Interviewer: What is the target, and where does the binder sit?

Designer: It is a VPS37 C-terminal domain-containing protein from flowering plants (Mesangiospermae), possibly just one domain of it. The site spans two helices and their connecting loop near the end of the chain, and a 65-residue minibinder lays two helices against it. Every structure and outcome here is computed, and none is measured.

Interviewer: The target sequence is: MFKYLWGSGGSQEEQNRPQMDWSSRPSTSANFNNQLYLQQQSNSRIPLPNTQCSPADSANIRDLLNAKSLDEIKKLQSDKDAYIQFLLSLEEVKLQNNVYDELQKETLQIARENLEKEPRILELKDQCTIIRTTDLAAALEKLSRLERQKEESIRGFSPSVLLQELQEAMDRAEDETENLQRQLIGKEIEPAMFLQECKKLRTTYQRRALIHLAAQTPFPG

The starting binder is: SGDGDEERRKRAARILMRRAFALADRATLILAASDPGDLSDDQIEFIEDLFDEAVELLIIVYALA

The predicted pose of the binder on its target:
Amino acid sequence: MFKYLWGSGGSQEEQNRPQMDWSSRPSTSANFNNQLYLQQQSNSRIPLPNTQCSPADSANIRDLLNAKSLDEIKKLQSDKDAYIQFLLSLEEVKLQNNVYDELQKETLQIARENLEKEPRILELKDQCTIIRTTDLAAALEKLSRLERQKEESIRGFSPSVLLQELQEAMDRAEDETENLQRQLIGKEIEPAMFLQECKKLRTTYQRRALIHLAAQTPFPG
Amino acid sequence: SGDGDEERRKRAARILMRRAFALADRATLILAASDPGDLSDDQIEFIEDLFDEAVELLIIVYALA
């Protein structure tokens, strides 16, 4: 089953990792995505904010520039620090920086939550492996042994085996009856005791003989 | 003659032993073919009479031996 079989091999299917430099489509470590996102923003033509500002919102920029004196405009043109401070004061740059900061915080939180789940996932995978390789395998082997023992026991009670055992028991009872007869004639046993023992042997013999006859009469033969 | 008497006793003992066994076998067959609670009082008395006659014959066999 794919879900459980991936416990040990699942990381192989996620081999779109950076070790394959051309496979730069990471499915999303939040740290990895943050790093790529920051690198992309550092190549922006707008100085220094980590969030790219759209230059198309020029109406606000135009209004702010129109309120400045000629000397102030010349300073923006010649002084890089003044130009950078003007860009950072723009309301759109602030808004974009706030959006970027909020996205970054959310991405880091999700990554932290995902990393916190990893120890539990690994623990459950280990438990599944142990159950499958030890407890379940041992129980299945024990079940197989018990099933073989049951089948051997059932075979030992087949009709033909039972009839043979009945015949052997009947033969032993006849031998014992003959022994009792010799004991009576040799005066080793009193007549009343002889009859008592004979009753036991002959009653058992007759019941076994009736069972033996009944087992032979209707086919299964 | 003493030898002829011994042979007659031994023959008689064998005959009586066979008779006693036949009586006991008849009684034990009835017991084996019946459930213990299914025997009537008359059947129990008949079985007991068979065993009583068998004991009497066996006493004679014992004495002849």
């Amino acid at each position: 089953m794919f879900k459980y079989l991936w416990g040990s091999g699942g990381s192989q299917e996620e081999q779109n990792r950076p070790q394959m430099d051309w496979s730069s489509r990471p499915s999303t470590s939040a740290n990895f995505n943050n790093q790529l996102y920051l690198q992309q923003q550092s190549n922006s033509r707008i100085p220094l904010p980590n969030t790219q500002c759209s230059p198309a919102d020029s109406a606000n920029i135009r209004d702010l520039l129109n309120a400045k004196s000629l000397d102030e405009i010349k300073k923006l043109q010649s002084d890089k620090d003044a130009y950078i401070q003007f860009l950072l004061s723009l309301e759109e740059v602030k808004l974009q920086n706030n959006v970027y900061d909020e996205l970054q915080k959310e991405t880091l939180q999700i990554a932290r939550e995902n990393l916190e789940k990893e120890p539990r996932i690994l623990e459950l995978k280990d438990q599944c492996t142990i159950i499958r390789t030890t407890d379940l395998a041992a129980a299945l082997e024990k079940l197989s042994r018990l099933e073989r023992q049951k089948e051997e026991s059932i075979r030992g009670f087949s009709p033909s085996v039972l009839l043979q055992e009945l015949q052997e028991a009947m033969d032993r009872a006849e031998d014992e009856t003959e022994n009792l007869q010799r004991q009576l004639i040799g005066k080793e046993i009193e007549p009343a005791m002889f009859l008592q023992e004979c009753k036991k042997l002959r009653t058992t013999y007759q019941r076994r003989a009736l069972i033996h006859l009944a087992a032979q009469t209707p086919f299964p033969g | 003659s003493g030898d002829g008497d011994e042979e007659r006793r031994k023959r008689a003992a064998r005959i009586l032993m066979r008779r006693a066994f036949a009586l006991a076998d008849r009684a034990t067959l009835i017991l084996a073919a019946s459930d213990p609670g299914d025997l009537s009082d008359d059947q129990i008395e008949f079985i007991e009479d068979l065993f009583d006659e068998a004991v009497e014959l066996l006493i004679i066999v014992y004495a002849l031996a």

The first trial is V55E, in the binder's second helix. What happens?

Designer: V55 rests against target L195. The substitution is expected to help greatly, and this variant becomes the working design, the basis for further comparisons. E55 still touches L195, presumably through the carbon portion of its side chain, so the contacts don't explain the gain.

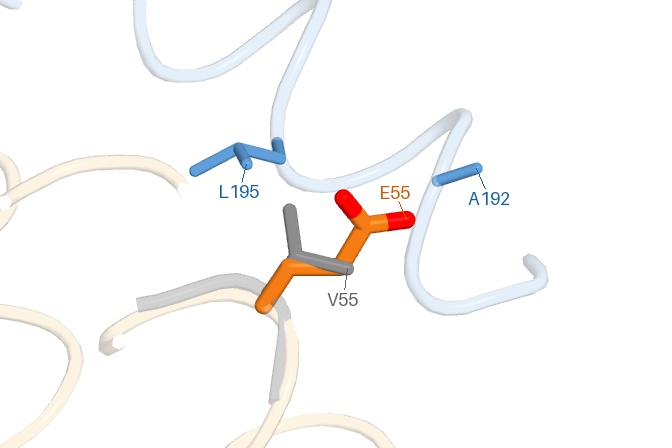
V55E beside target A192 and L195, with the old side chain gray, the new one orange and target residues blue. Each close-up shows one of several predicted models, with close polar atoms joined by dashes; the text follows the consensus of the predictions, so the two can differ.

Interviewer: What about A32L, in the first helix?

Designer: A32 sits against target Q206 and R207. Leucine is expected to hurt badly, so alanine stays. L32 keeps Q206 but loses R207, while new contacts appear elsewhere, including binder V61 with target L184. The larger side chain may force the binder to sit differently.

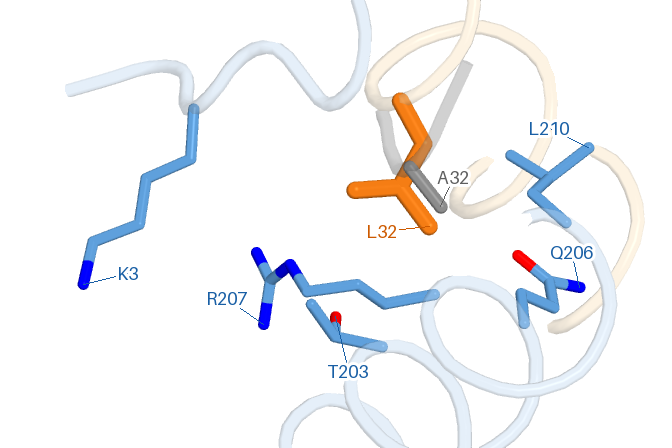
A32L with target T203, Q206, R207 and L210.

Interviewer: And A13I, earlier in that helix?

Designer: A13 has no consistent contact with the target. Isoleucine is expected to make little difference and isn't kept. It reaches target I185, but binder M17 loses target Q181, so the changes may offset each other.

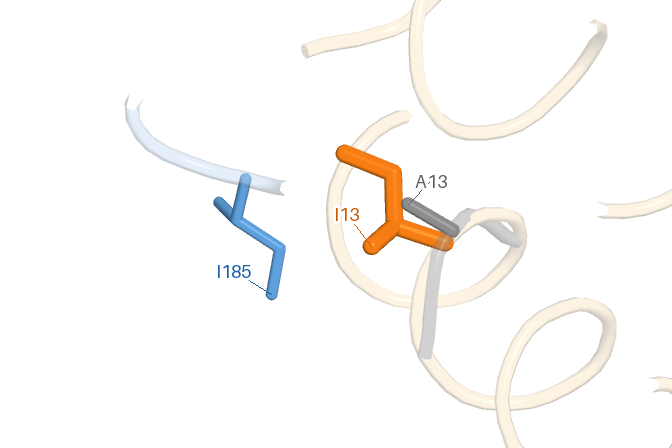
A13I beside target I185.

Interviewer: How does L29N/I59D fare, with a substitution in each helix?

Designer: L29 lies against target Q206, and I59 against target P191. Together the substitutions are expected to hurt severely, and neither is carried forward. N29 still meets Q206, while D59 only grazes P191. Trading two hydrophobic side chains for short polar ones probably weakens the packing, though this trial can't apportion the loss.

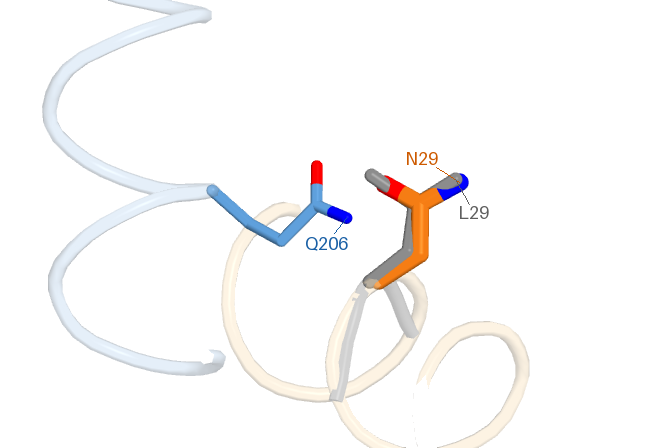
L29N beside target Q206.

Interviewer: What does E55D/A63I do in the second helix?

Designer: E55 leans on target L195, and A63 just brushes target K187. This pair is expected to hurt, so the working design stands. D55 and I63 keep those same contacts, which leaves the result unexplained. Aspartate's shorter reach could matter, but its effect can't be separated from that of the isoleucine.

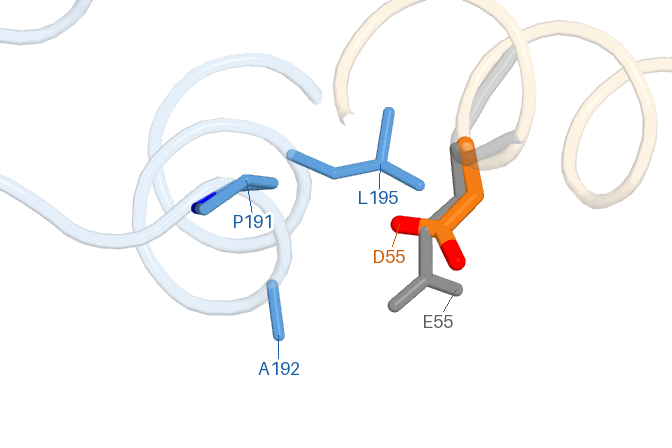
E55D with target P191, A192 and L195.

Interviewer: What comes of L16I?

Designer: L16, in the first helix, has no stable partner on the target. The expected effect is neutral, and leucine stays. I16 finds no partner either, and exchanging similar side chains away from the contact surface plausibly changes little.

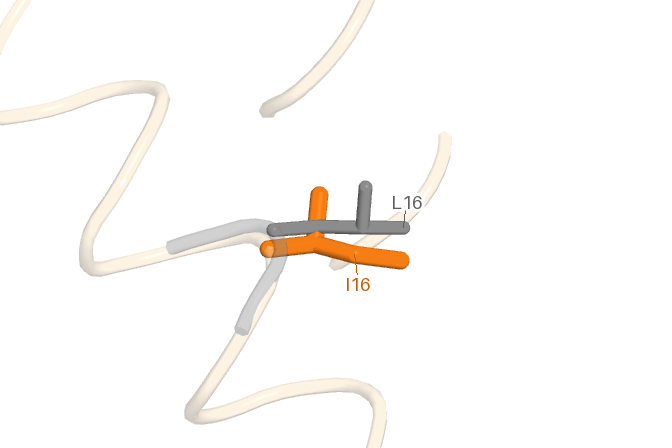
L16I, with no target residue near enough to draw.

Interviewer: And T28H, also in the first helix?

Designer: T28 presses against target R202. Histidine is expected to hurt greatly and is dropped. The prediction can't place this variant reliably on the target, so there are no new contacts to interpret. The ring may be too large for the space threonine occupies.

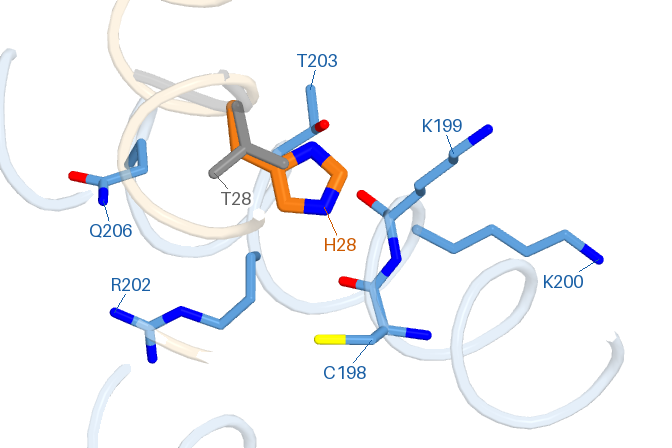
T28H laid onto the earlier design's pose, near target K199, R202, T203 and Q206.

Interviewer: How about T28E at the same position?

Designer: Again the starting point is threonine against target R202. Glutamate is also expected to hurt greatly, so T28 remains. The binder's placement is once more uncertain, although an acid beside arginine might look attractive. Both replacements are larger than threonine, which suggests that a compact shape matters more here than complementary charge.

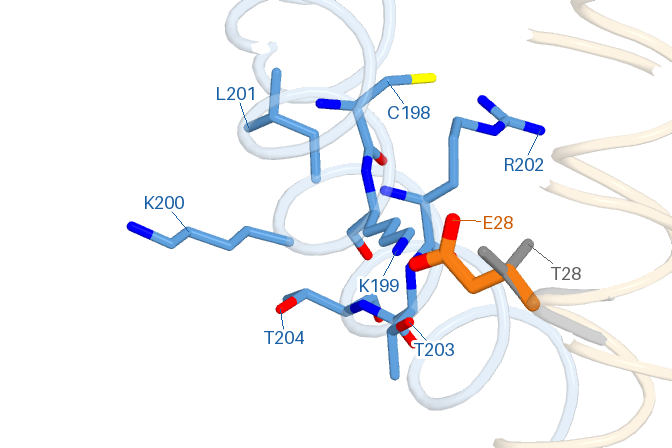
T28E laid onto the earlier design's pose, near target C198, K199, R202 and T203.

Interviewer: What happens with I59E?

Designer: I59, in the second helix, contacts target P191. The substitution is expected neither to help nor to hurt, and isn't adopted. E59 still lies against the proline, perhaps because glutamate has one more carbon to offer than aspartate. Negative charge here is therefore unlikely to explain the L29N/I59D result by itself, though shorter reach still might.

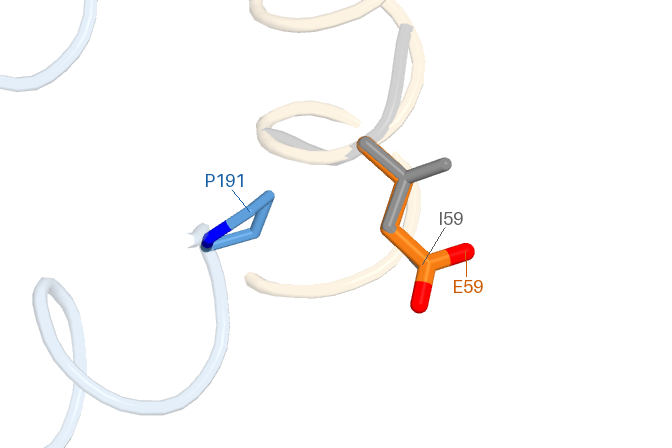
I59E beside target P191.

Interviewer: Back in the first helix, what about A32S?

Designer: Alanine's methyl group nestles against target Q206 and R207. Serine is expected to hurt a great deal, so A32 is retained. S32 only skims target T203, Q206 and L210, while binder T28 gains target T203 and binder V61 gains target L184. Taken with A32L, this suggests a spot that needs something both small and nonpolar.

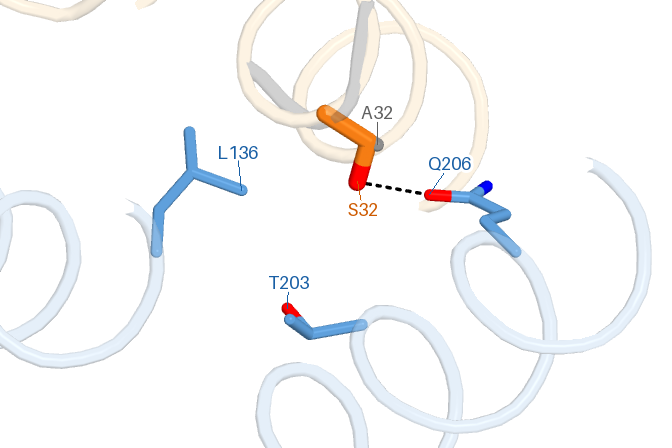
A32S with target L136, T203 and Q206, the old binder laid onto the new pose.

Interviewer: How does A24I fare?

Designer: A24, in the first helix, scarcely reaches target L195. Isoleucine is expected to help, and it joins the working design. I24 fits against target L195, C198 and R202, probably filling space that alanine leaves empty. Nearby, binder T28 picks up target T203, and binder D25 exchanges its hydrogen bond to target Q206 for one involving the backbone.

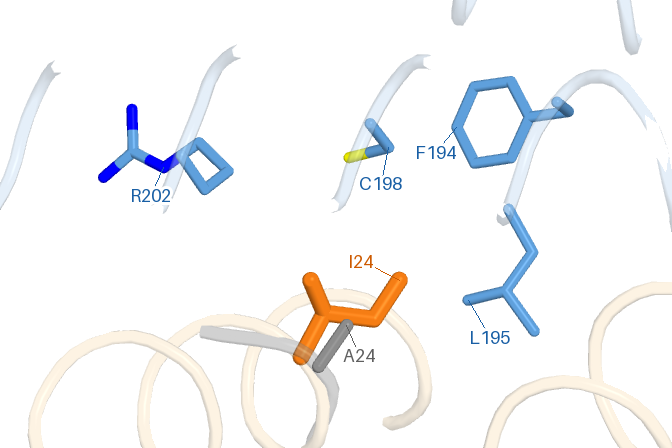
A24I with target F194, L195, C198 and R202.

Interviewer: What does S34N do?

Designer: S34 lies in the loop between the binder's helices, without a lasting target contact. No real change is expected, so the working design keeps serine. N34 doesn't engage the target either, which probably explains the indifference.

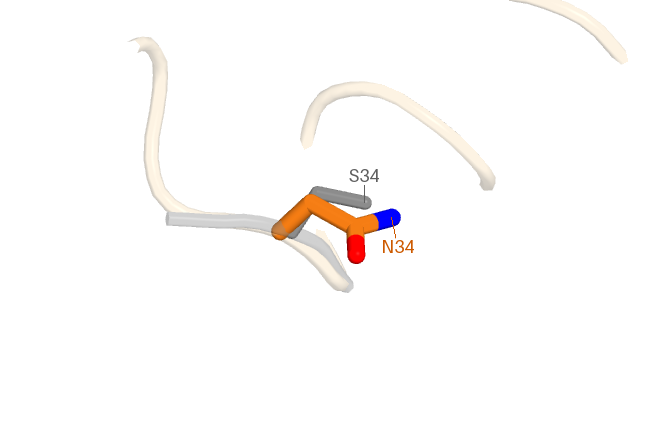
S34N, with no target residue close enough to show.

Interviewer: And Y62H, toward the end of the second helix?

Designer: Y62 touches target L184, K187, E190 and P191, and forms a hydrogen bond to E190. Histidine is expected to do about equally well and isn't carried forward. H62 loses E190 but keeps the others, and binder L58 gains target L184. A smaller ring seems able to supply the packing, with the hydrogen bond dispensable or compensated.

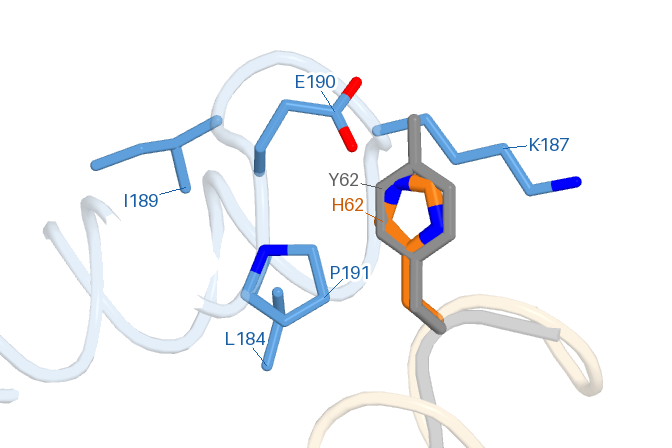
Y62H with target L184, K187, I189, E190 and P191.

Interviewer: What about F21M/S34N?

Designer: F21, in the first helix, lies against target T177, C198 and R202, while S34 has no regular partner. The pair is expected to help, and both substitutions enter the working design. M21 trades T177 for target F194 and keeps C198 and R202. Binder L58 and V61 both gain target L184, and N34 still makes no steady contact. Since S34N alone is neutral, F21M probably supplies the benefit, perhaps because flexible methionine lets the helices settle closer than a rigid ring does.

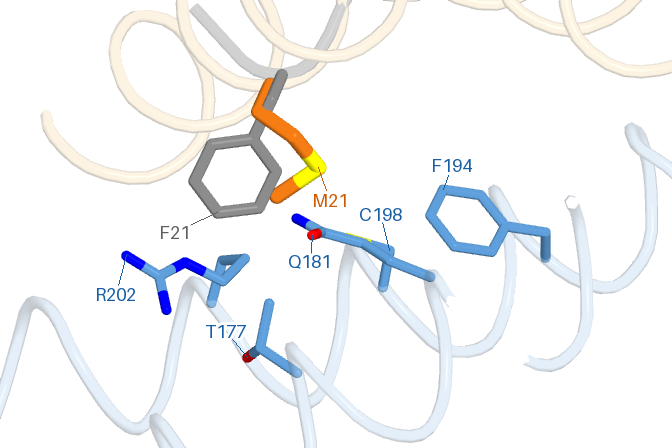
F21M with target T177, Q181, F194, C198 and R202.

Interviewer: What comes of L31I?

Designer: L31, in the first helix, makes glancing contact with target T203. Isoleucine is expected to leave things much as they are, so leucine stays. I31 only brushes target T203 and R207, suggesting a peripheral position where either shape fits.

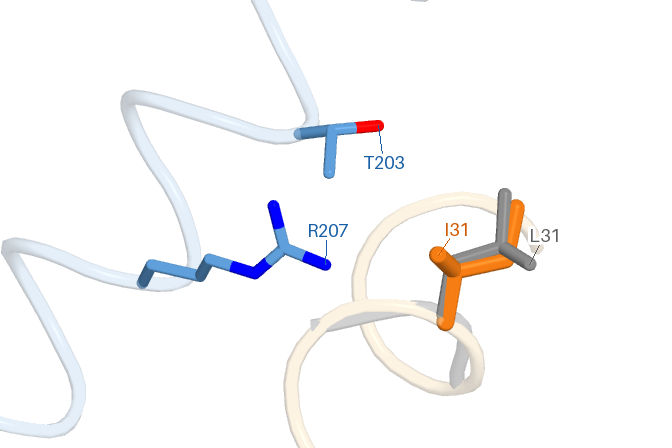
L31I beside target T203 and R207.

Interviewer: Which design comes out best overall?

Designer: The one carrying F21M/A24I/S34N/V55E. Together these substitutions are expected to help greatly relative to the start, and the interface is predicted with confidence.

Its sequence is: SGDGDEERRKRAARILMRRAMALIDRATLILAANDPGDLSDDQIEFIEDLFDEAEELLIIVYALA

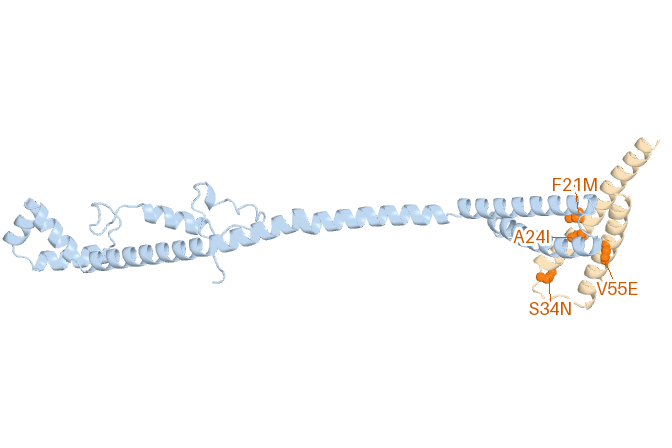
The whole final complex, with the target pale blue, the binder pale orange and side chains that differ from the start as orange spheres.

Interviewer: So what does this target want from a binder?

Designer: The predictions favor close, largely hydrophobic packing from both helices. On the binder's first helix, M17 covers target Q181, L184 and I185. Flexible methionine at 21 and branched isoleucine at 24 suit the patch formed by target F194, L195, C198 and R202. Binder D25 forms a salt bridge with R202, and binder L29 meets target Q206 and L210, though no trial isolates M17, D25 or L29. Position 28 favors compact threonine, and position 32 favors alanine.

On the second helix, binder F51, E55 and L58 gather around target L195, with glutamate strongly preferred to valine at 55 for reasons the contacts don't reveal. Binder L58 and V61 meet target L184. Position 59 accepts isoleucine or glutamate against target P191, and position 62 accepts either a tyrosine or a histidine ring against the target's loop.

The predictions argue against larger side chains at 28, and against either bulk or polarity at 32. They also disfavor L29N/I59D and E55D/A63I as pairs. Extra size appears useful where there is room to fill, as at 24, but an added contact alone, as at 13, need not improve predicted binding.